# Fitting a nanobody to an S4 domain

How does a binder grip a surface where nonpolar side chains lie among charges and exposed backbone? Covering the nonpolar groups is favorable, but polar groups stripped of water need new partners. That is the problem posed by the strands and loops of this site, on an RNA-binding S4 domain-containing protein from Paracoccus.

Target sequence: MVETIRLDRWLCHARVFKTRSLAADRIAAGGIRVNGVPCRKPGQELRPGDVVTAAVPGGVRSLRMRAPGARRGPPAEARLLYDDLDAPAGDGAPAAPWPDEDED

Starting nanobody: QVQLQESGGGLVQPGGSLRLSCTASESLSSFHNMGWYRQISGKERELVARIFIRSGVTDYSDSVKGRFTITRDNTKNTVYLQMNSLKRGDTAVYYCNALGVEGYVFQDIWGQGTQVTVSS

Folding the sequences together gives this model.
């Protein structure tokens, strides 16, 4: 069985956006791509292995989904939900590739 | 203003090889990722391969894994797609793409497209 989750919820669990509502707004505005394709549907179903690309303050982030997660937890828990495709080789877990979590 | 110049397409027999090139008019570091999409006749444009510029990580569609390899040369502002073991199903127009962002809006830059035809 493959665990799936709505795009807007996953972006919140992964701490890409502070709230699910903000994630939904950004998706509708065209700031999200799934597997290289623009996605404007907040309810788009994600599966492990899908690549989500997000336009955020400070640039663009691409994350390969590993798991849906149970909740929006602290940063260490959130980092377990994805592989960061922009991270330099040999990256340590504590690096914060995102500009600022409070920009919401 | 940023331009992508593609080359390398053509006609090849099944099992053959081709190498596509895409040269950007500015440094590759200006982009988040670069790569190739293709449009098979009667189908929507689909991702083939891309490289994330900062990390060097590559991403391939399942249909080309093991047969295609994307590489880059930062000193020439160029990405390459080596296509081996070509099949008739690979026949398509191949488009180079570079992805950037301005503000919170994605900025796609597309090449003109290069025909690849696999036929005996």
């Amino acid at each position: 069985m493959v665990e799936t989750i709505r795009l807007d919820r996953w972006l919140c669990h992964a701490r890409v956006f502070k709230t699910r509502s903000l994630a939904a707004d950004r998706i509708a505005a065209g700031g999200i791509r799934v597997n290289g394709v623009p996605c404007r549907k907040p309810g788009q179903e994600l599966r492990p292995g899908d690549v989500v690309t997000a336009a955020v303050p400070g640039g663009v982030r691409s994350l390969r989904m590993r798991a849906p997660g149970a909740r929006r937890g602290p940063p260490a828990e959130a980092r377990l939900l994805y592989d960061d495709l922009d991270a330099p080789a040999g990256d340590g877990a504590p690096a914060a590739p995102w500009p600022d979590e409070d920009e919401d | 203003q940023v331009q992508l110049q593609e080359s390398g397409g053509g006609l090849v027999q099944p099992g053959g090889s081709l190498r596509l090139s895409c040269t950007a008019s500015e440094s590759l570091s200006s982009f988040h990722n670069m790569g190739w999409y293709r449009q098979i006749s009667g189908k929507e444009r689909e991702l083939v391969a891309r490289i994330f510029i900062r990390s060097g990580v590559t991403d391939y569609s399942d249909s080309v894994k093991g047969r295609f390899t994307i590489t880059r040369d930062n000193t020439k502002n160029t990405v390459y797609l080596q296509m081996n073991s070509l099949k008739r199903g690979d026949t398509a127009v191949y488009y180079c793409n570079a992805l950037g962002v301005e503000g919170y809006v994605f900025q796609d830059i597309w090449g003109q497209g290069t025909q690849v035809t696999v036929s005996s």

All structures and binding outcomes here are computed, not measured. Residues are numbered sequentially along each chain, without an antibody scheme. Each mutant is built from and compared with the incumbent, the best nanobody so far.

## Histidine in place of Ser55, leucine in place of Val101

What comes of larger side chains in the CDR2 and CDR3 binding loops?

Prediction: Computed binding goes down sharply. Ser55 hydrogen-bonds to the target's Leu85 backbone and rests against its Asp86 and Ala87, while Val101 meets target Val60. The mutant cannot be placed reliably, so contacts cannot explain the loss.

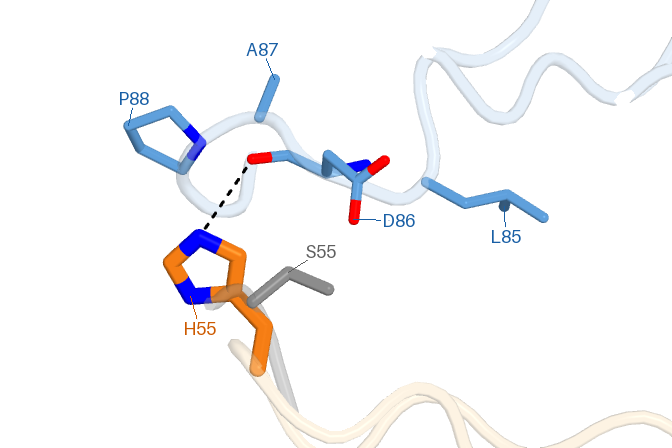
Histidine (new, orange) in place of Ser55 (old, gray), with target Leu85 through Pro88 in blue. Here and below, any dashes link polar atoms that lie close in one sampled model; the text goes by what most predictions agree on, which may be fewer bonds.

## Leucine in place of Val57, histidine in place of Phe106

How does a longer CDR2 side chain fare alongside a more polar CDR3 ring?

Prediction: Computed binding goes down. Phe106 lies across a largely nonpolar target patch: Gly31, Ile32, Arg33, Thr53, Ala54, Ala55 and Val60. The mutant sits differently, with His106 against target Val51 and making a backbone hydrogen bond to target Arg64. Position 57 moves from the edge of the target's Leu85 to its Pro88 and Pro94. Leaving the patch is plausibly costly, though either substitution could cause the shift.

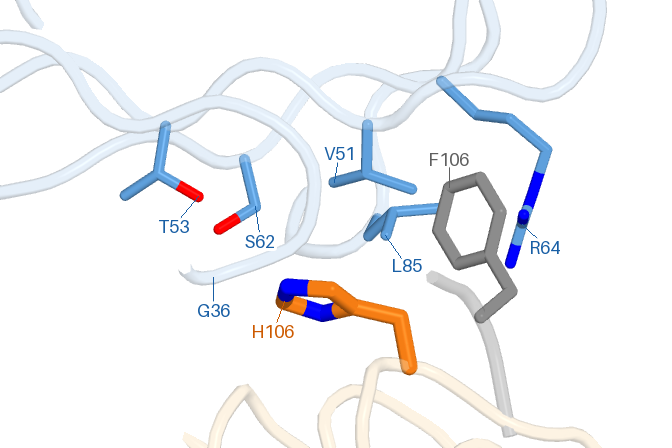
Histidine in place of Phe106, with the old binder overlaid on the new pose, and target Val51, Thr53 and Arg64.

## Glycine in place of Arg50

What happens without this CDR2 side chain?

Prediction: The substitution sends computed binding down. Arg50 only grazes target Asn35, Gly36, Val51 and Thr53, and glycine makes no lasting contact. The binder's His32 also loses its hydrogen bond to target Asp86, so arginine may support the interface indirectly.

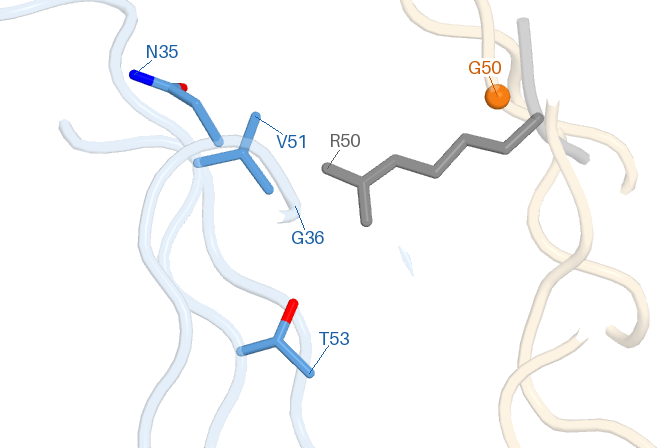
Glycine in place of Arg50, with target Asn35, Gly36, Val51 and Thr53.

## Leucine in place of Phe52, serine in place of Asp59

What if CDR2 sheds a ring and a charge?

Prediction: Computed binding goes far down. The substitutions remove a ring lying against target Ser62 and Leu85, and a salt bridge to target Arg64. Either could matter, but the mutant has no dependable pose to inspect.

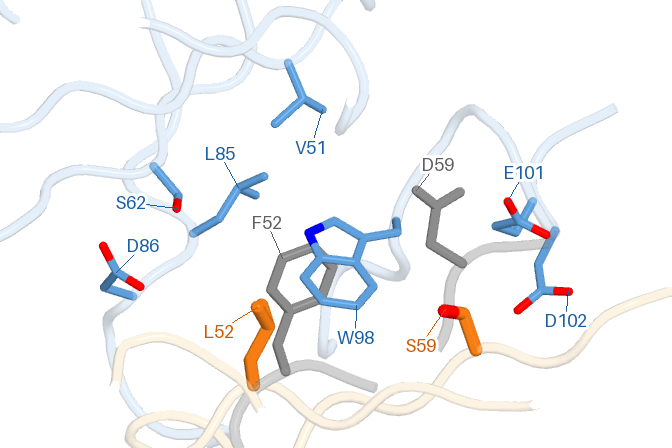
Leucine in place of Phe52 and serine in place of Asp59, with target Val51, Ser62 and Leu85.

## Isoleucine in place of Val57

What does one extra carbon do in CDR2?

Prediction: Computed binding goes up, making this mutant the incumbent. Valine scarcely reaches target Leu85, whereas isoleucine settles against it, probably burying more nonpolar surface.

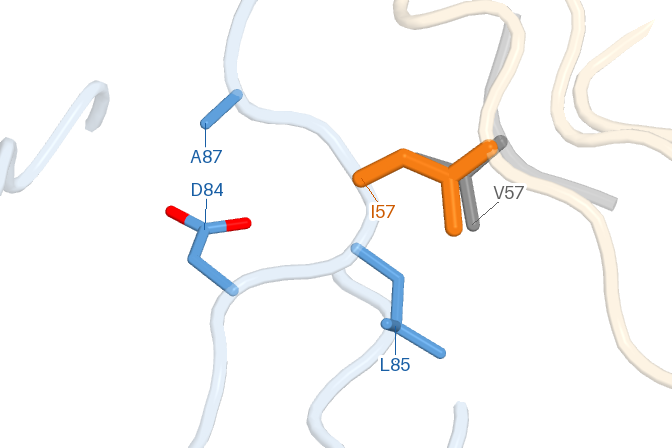
Isoleucine in place of Val57, with target Asp84, Leu85 and Ala87.

## Lysine in place of Arg54, valine in place of Tyr104

How does a like-charge swap in CDR2 combine with a smaller CDR3 residue?

Prediction: Up goes computed binding, and both substitutions carry forward. Lysine, like arginine, only brushes target Asp86. Val104 keeps tyrosine's contacts with the target's Val56 and Pro57, and trades its Arg26 for Ala55. An aliphatic group may suit these nonpolar neighbors, but neither substitution is tested alone.

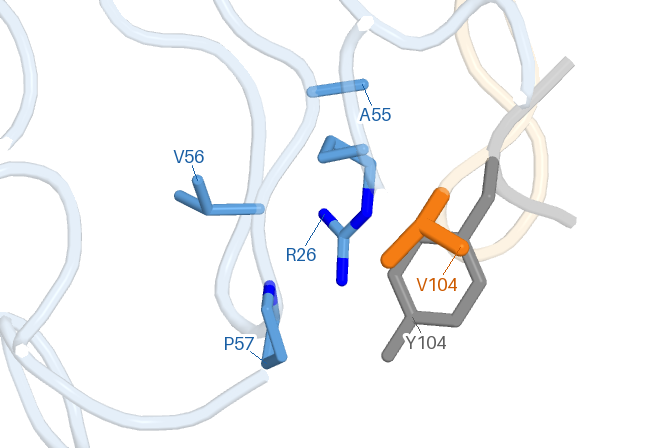
Valine in place of Tyr104, with target Arg26, Ala55, Val56 and Pro57.

## Tyrosine in place of Val105, threonine in place of Phe106

What if CDR3 carries its ring one position earlier?

Prediction: Computed binding goes down steeply. Val105 has no regular target partner, and Tyr105 merely skims target Ala55. Thr106 hydrogen-bonds to target Arg33 but retains only Val60 of phenylalanine's packing partners, while Val104 loses target Ala55. The relocated ring apparently cannot stand in for the original.

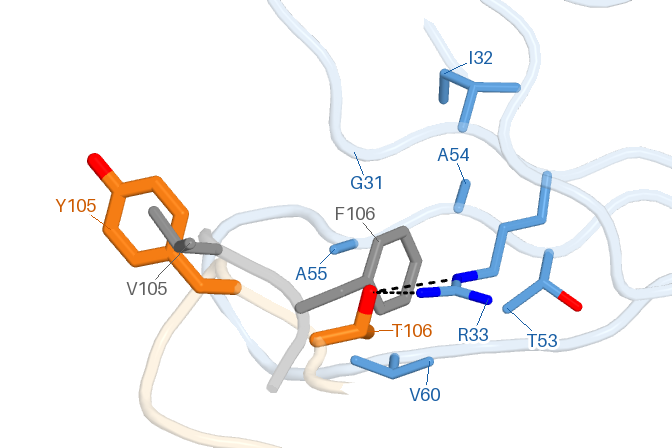
Threonine in place of Phe106 and tyrosine in place of Val105, with target Arg33, Ala55 and Val60.

## Tryptophan in place of Phe106

How does the patch receive a larger ring?

Prediction: With tryptophan, computed binding goes down. It covers much of the same surface but loses target Ile32 and Val60, and Val104 parts from target Ala55. The bulkier ring probably fits less snugly.

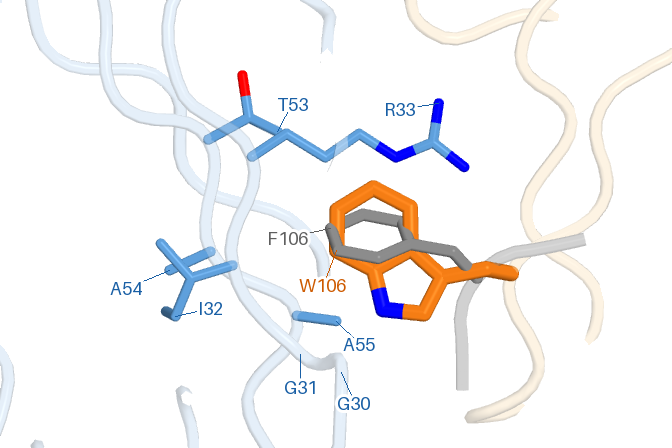
Tryptophan in place of Phe106, with target Gly31, Ile32, Arg33 and Ala55.

## Isoleucine in place of Arg50, leucine in place of Phe106

What follows when both positions turn aliphatic?

Prediction: Computed binding goes down a long way. Ile50 loses arginine's faint contacts, and Val104 loses target Ala55. Leu106 keeps the target patch except Ala54, adding a hydrogen bond between its backbone and that of target Gly30. These modest changes do not readily explain so large a drop.

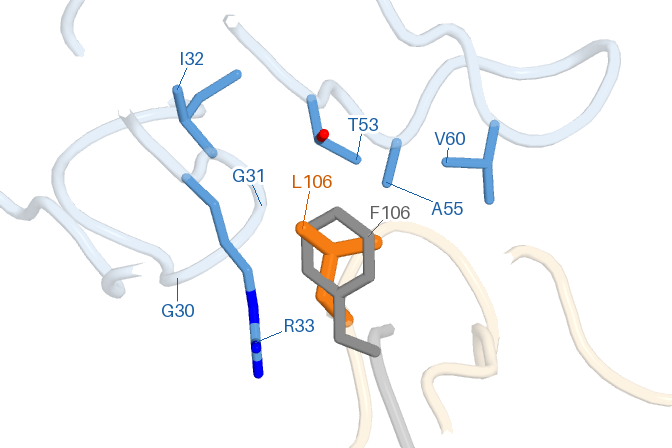
Leucine in place of Phe106, with target Gly30, Ile32, Thr53 and Val60.

## Alanine in place of Arg50, aspartate in place of Ser55

How does a more negative CDR2 fare?

Prediction: The pair drives computed binding far down. No reliable pose emerges. Aspartate might be repelled by target Asp86, which Ser55 lies against, but removing Arg50 has already proved costly by itself.

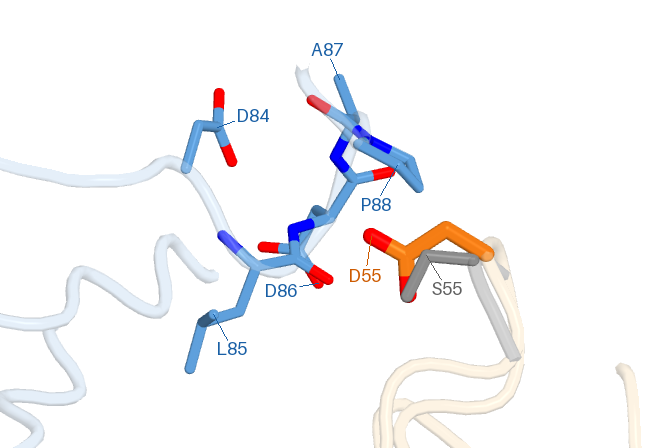
Aspartate in place of Ser55, overlaid on the earlier design's pose, with target Asp84 through Pro88.

## Serine in place of Asn33, leucine in place of Val104

What about a shorter side chain in CDR1 and a longer one in CDR3?

Prediction: Computed binding goes up, and both substitutions join the incumbent. Neither residue at position 33 holds a target contact. Leu104 stays on target Val56 and Pro57 while giving up Ala55. The contacts leave this gain unexplained.

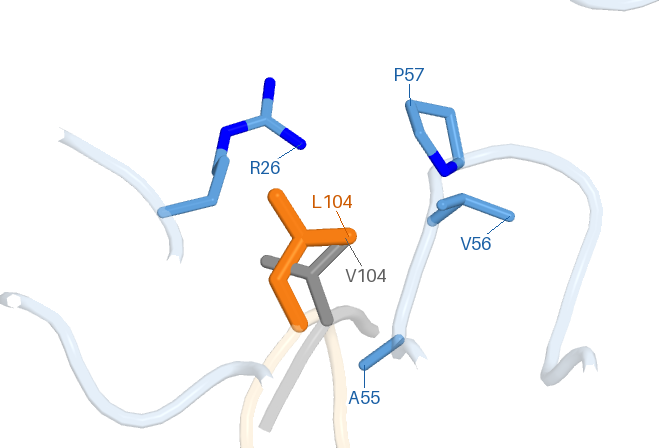
Leucine in place of Val104, with target Arg26, Ala55, Val56 and Pro57.

## Glutamine in place of Leu104, tyrosine in place of Phe106

What do added polar groups do in CDR3?

Prediction: Together they take computed binding down. Gln104 still meets target Val56 and Pro57. Tyr106 gains hydrogen bonds to the target backbone at Gly31, Thr53 and Ala55, but loses Ile32 and Ala54. The new bonds may not repay the cost of burying polar groups.

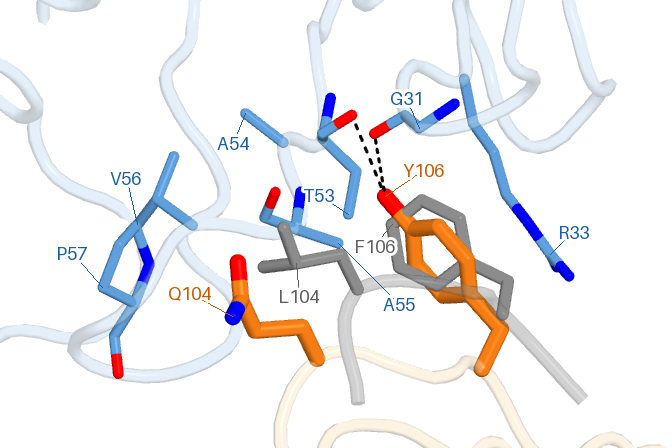
Tyrosine in place of Phe106 and glutamine in place of Leu104, with target Gly31, Thr53, Ala55 and Pro57.

## Histidine in place of Ser55

How does this CDR2 substitution behave alone?

Prediction: Computed binding goes down. The hydrogen bond moves from the target's Leu85 backbone to that of Asp86, and histidine also reaches target Pro88. Despite that added contact, serine's small hydroxyl seems better matched to this loop.

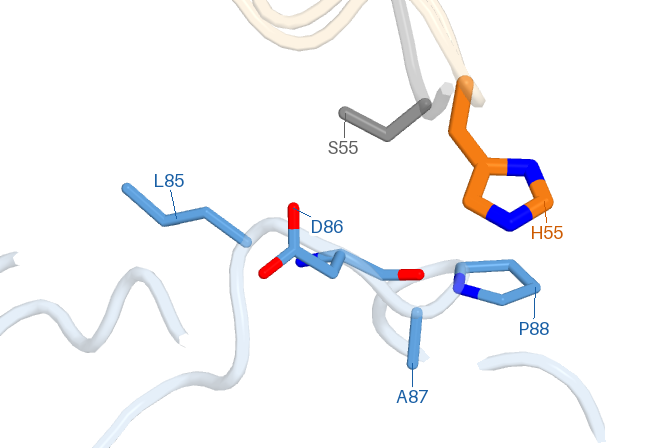
Histidine in place of Ser55, with target Leu85 through Pro88.

## Tryptophan in place of Phe52, lysine in place of Leu104

What comes of a bigger CDR2 ring and a new CDR3 charge?

Prediction: Computed binding goes sharply down. Trp52 keeps target Ser62 and Leu85, adding Val51 and a hydrogen bond to Ser62. Lys104 leaves the target's Val56 and Pro57 and only grazes its Arg26 and Ala55. That lost nonpolar packing is a likely cause, though tryptophan may contribute.

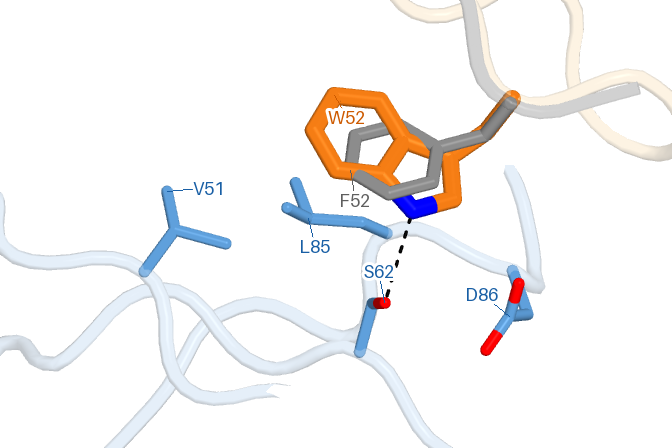
Tryptophan in place of Phe52, with target Val51, Ser62 and Leu85.

## Isoleucine in place of Phe52, arginine in place of Lys54

What if CDR2 loses its ring and regains an arginine?

Prediction: Down goes computed binding. Ile52 holds target Leu85 but not Ser62, and Arg54 loses lysine's faint touch on target Asp86. Val101 gains target Gly59, apparently too little to compensate.

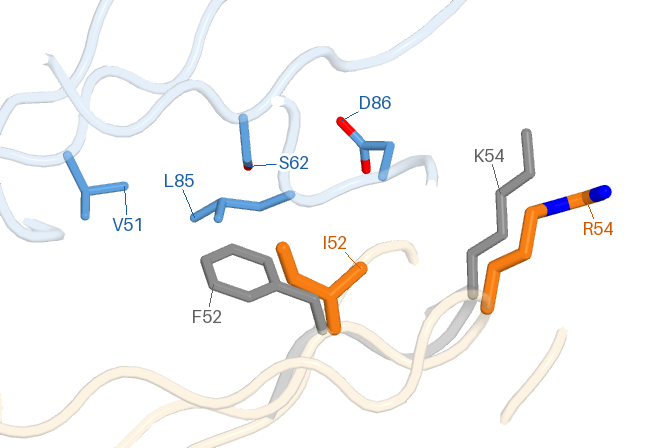
Isoleucine in place of Phe52 and arginine in place of Lys54, with target Ser62, Leu85 and Asp86.

## Leucine in place of Phe106

What does leucine do here by itself?

Prediction: Computed binding holds about level, and the incumbent keeps Phe106. Leucine again covers the target patch except Ala54 and forms the backbone hydrogen bond with target Gly30. A ring thus seems dispensable, which points to Ile50 in the earlier paired loss, although the surrounding sequence has since changed.

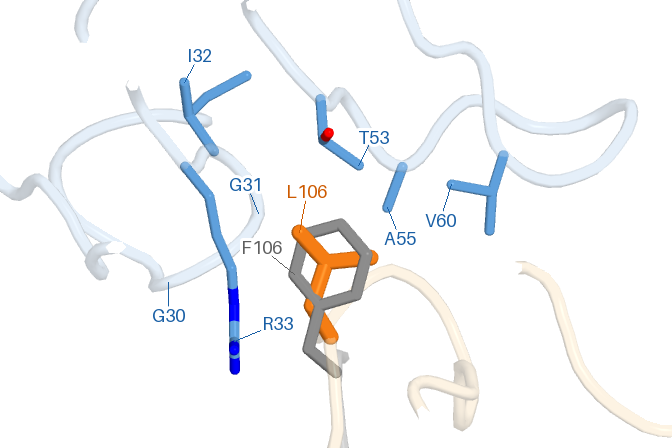
Leucine in place of Phe106, with target Gly30, Ile32, Thr53 and Val60.

## What this target wants

The best design carries the substituted residues Ser33, Lys54, Ile57 and Leu104. Its computed binding is far above the starting nanobody's, and its interface is confidently predicted.

Final nanobody: QVQLQESGGGLVQPGGSLRLSCTASESLSSFHSMGWYRQISGKERELVARIFIKSGITDYSDSVKGRFTITRDNTKNTVYLQMNSLKRGDTAVYYCNALGVEGLVFQDIWGQGTQVTVSS

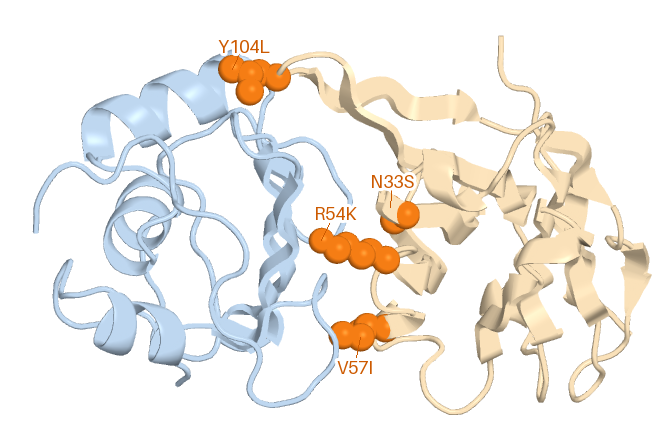
The final complex, target pale blue and binder pale orange, with side chains that differ from the start as orange spheres.

The predictions favor well-fitted nonpolar side chains: phenylalanine or leucine at binder position 106 across the broad patch, an aliphatic residue at 104 against target Val56 and Pro57, and Phe52 and Ile57 against target Leu85. The evidence at 52 and 104 comes only from paired substitutions. They also favor a small serine at 55, bonding to target backbone, and keeping Arg50 despite its slight contact.

Around this core, the binder's Asp59 and Asp108 form salt bridges with target Arg64 and Arg33, respectively. Its His32 and Tyr37 hydrogen-bond to target Ser62 and Gly36, and its Val101 meets target Val60. None of these binder residues is tested alone.

The predictions argue against oversized rings at 106, histidine at 55 and, less certainly, polar or charged replacements at 104 and 106, even when they bring new hydrogen bonds.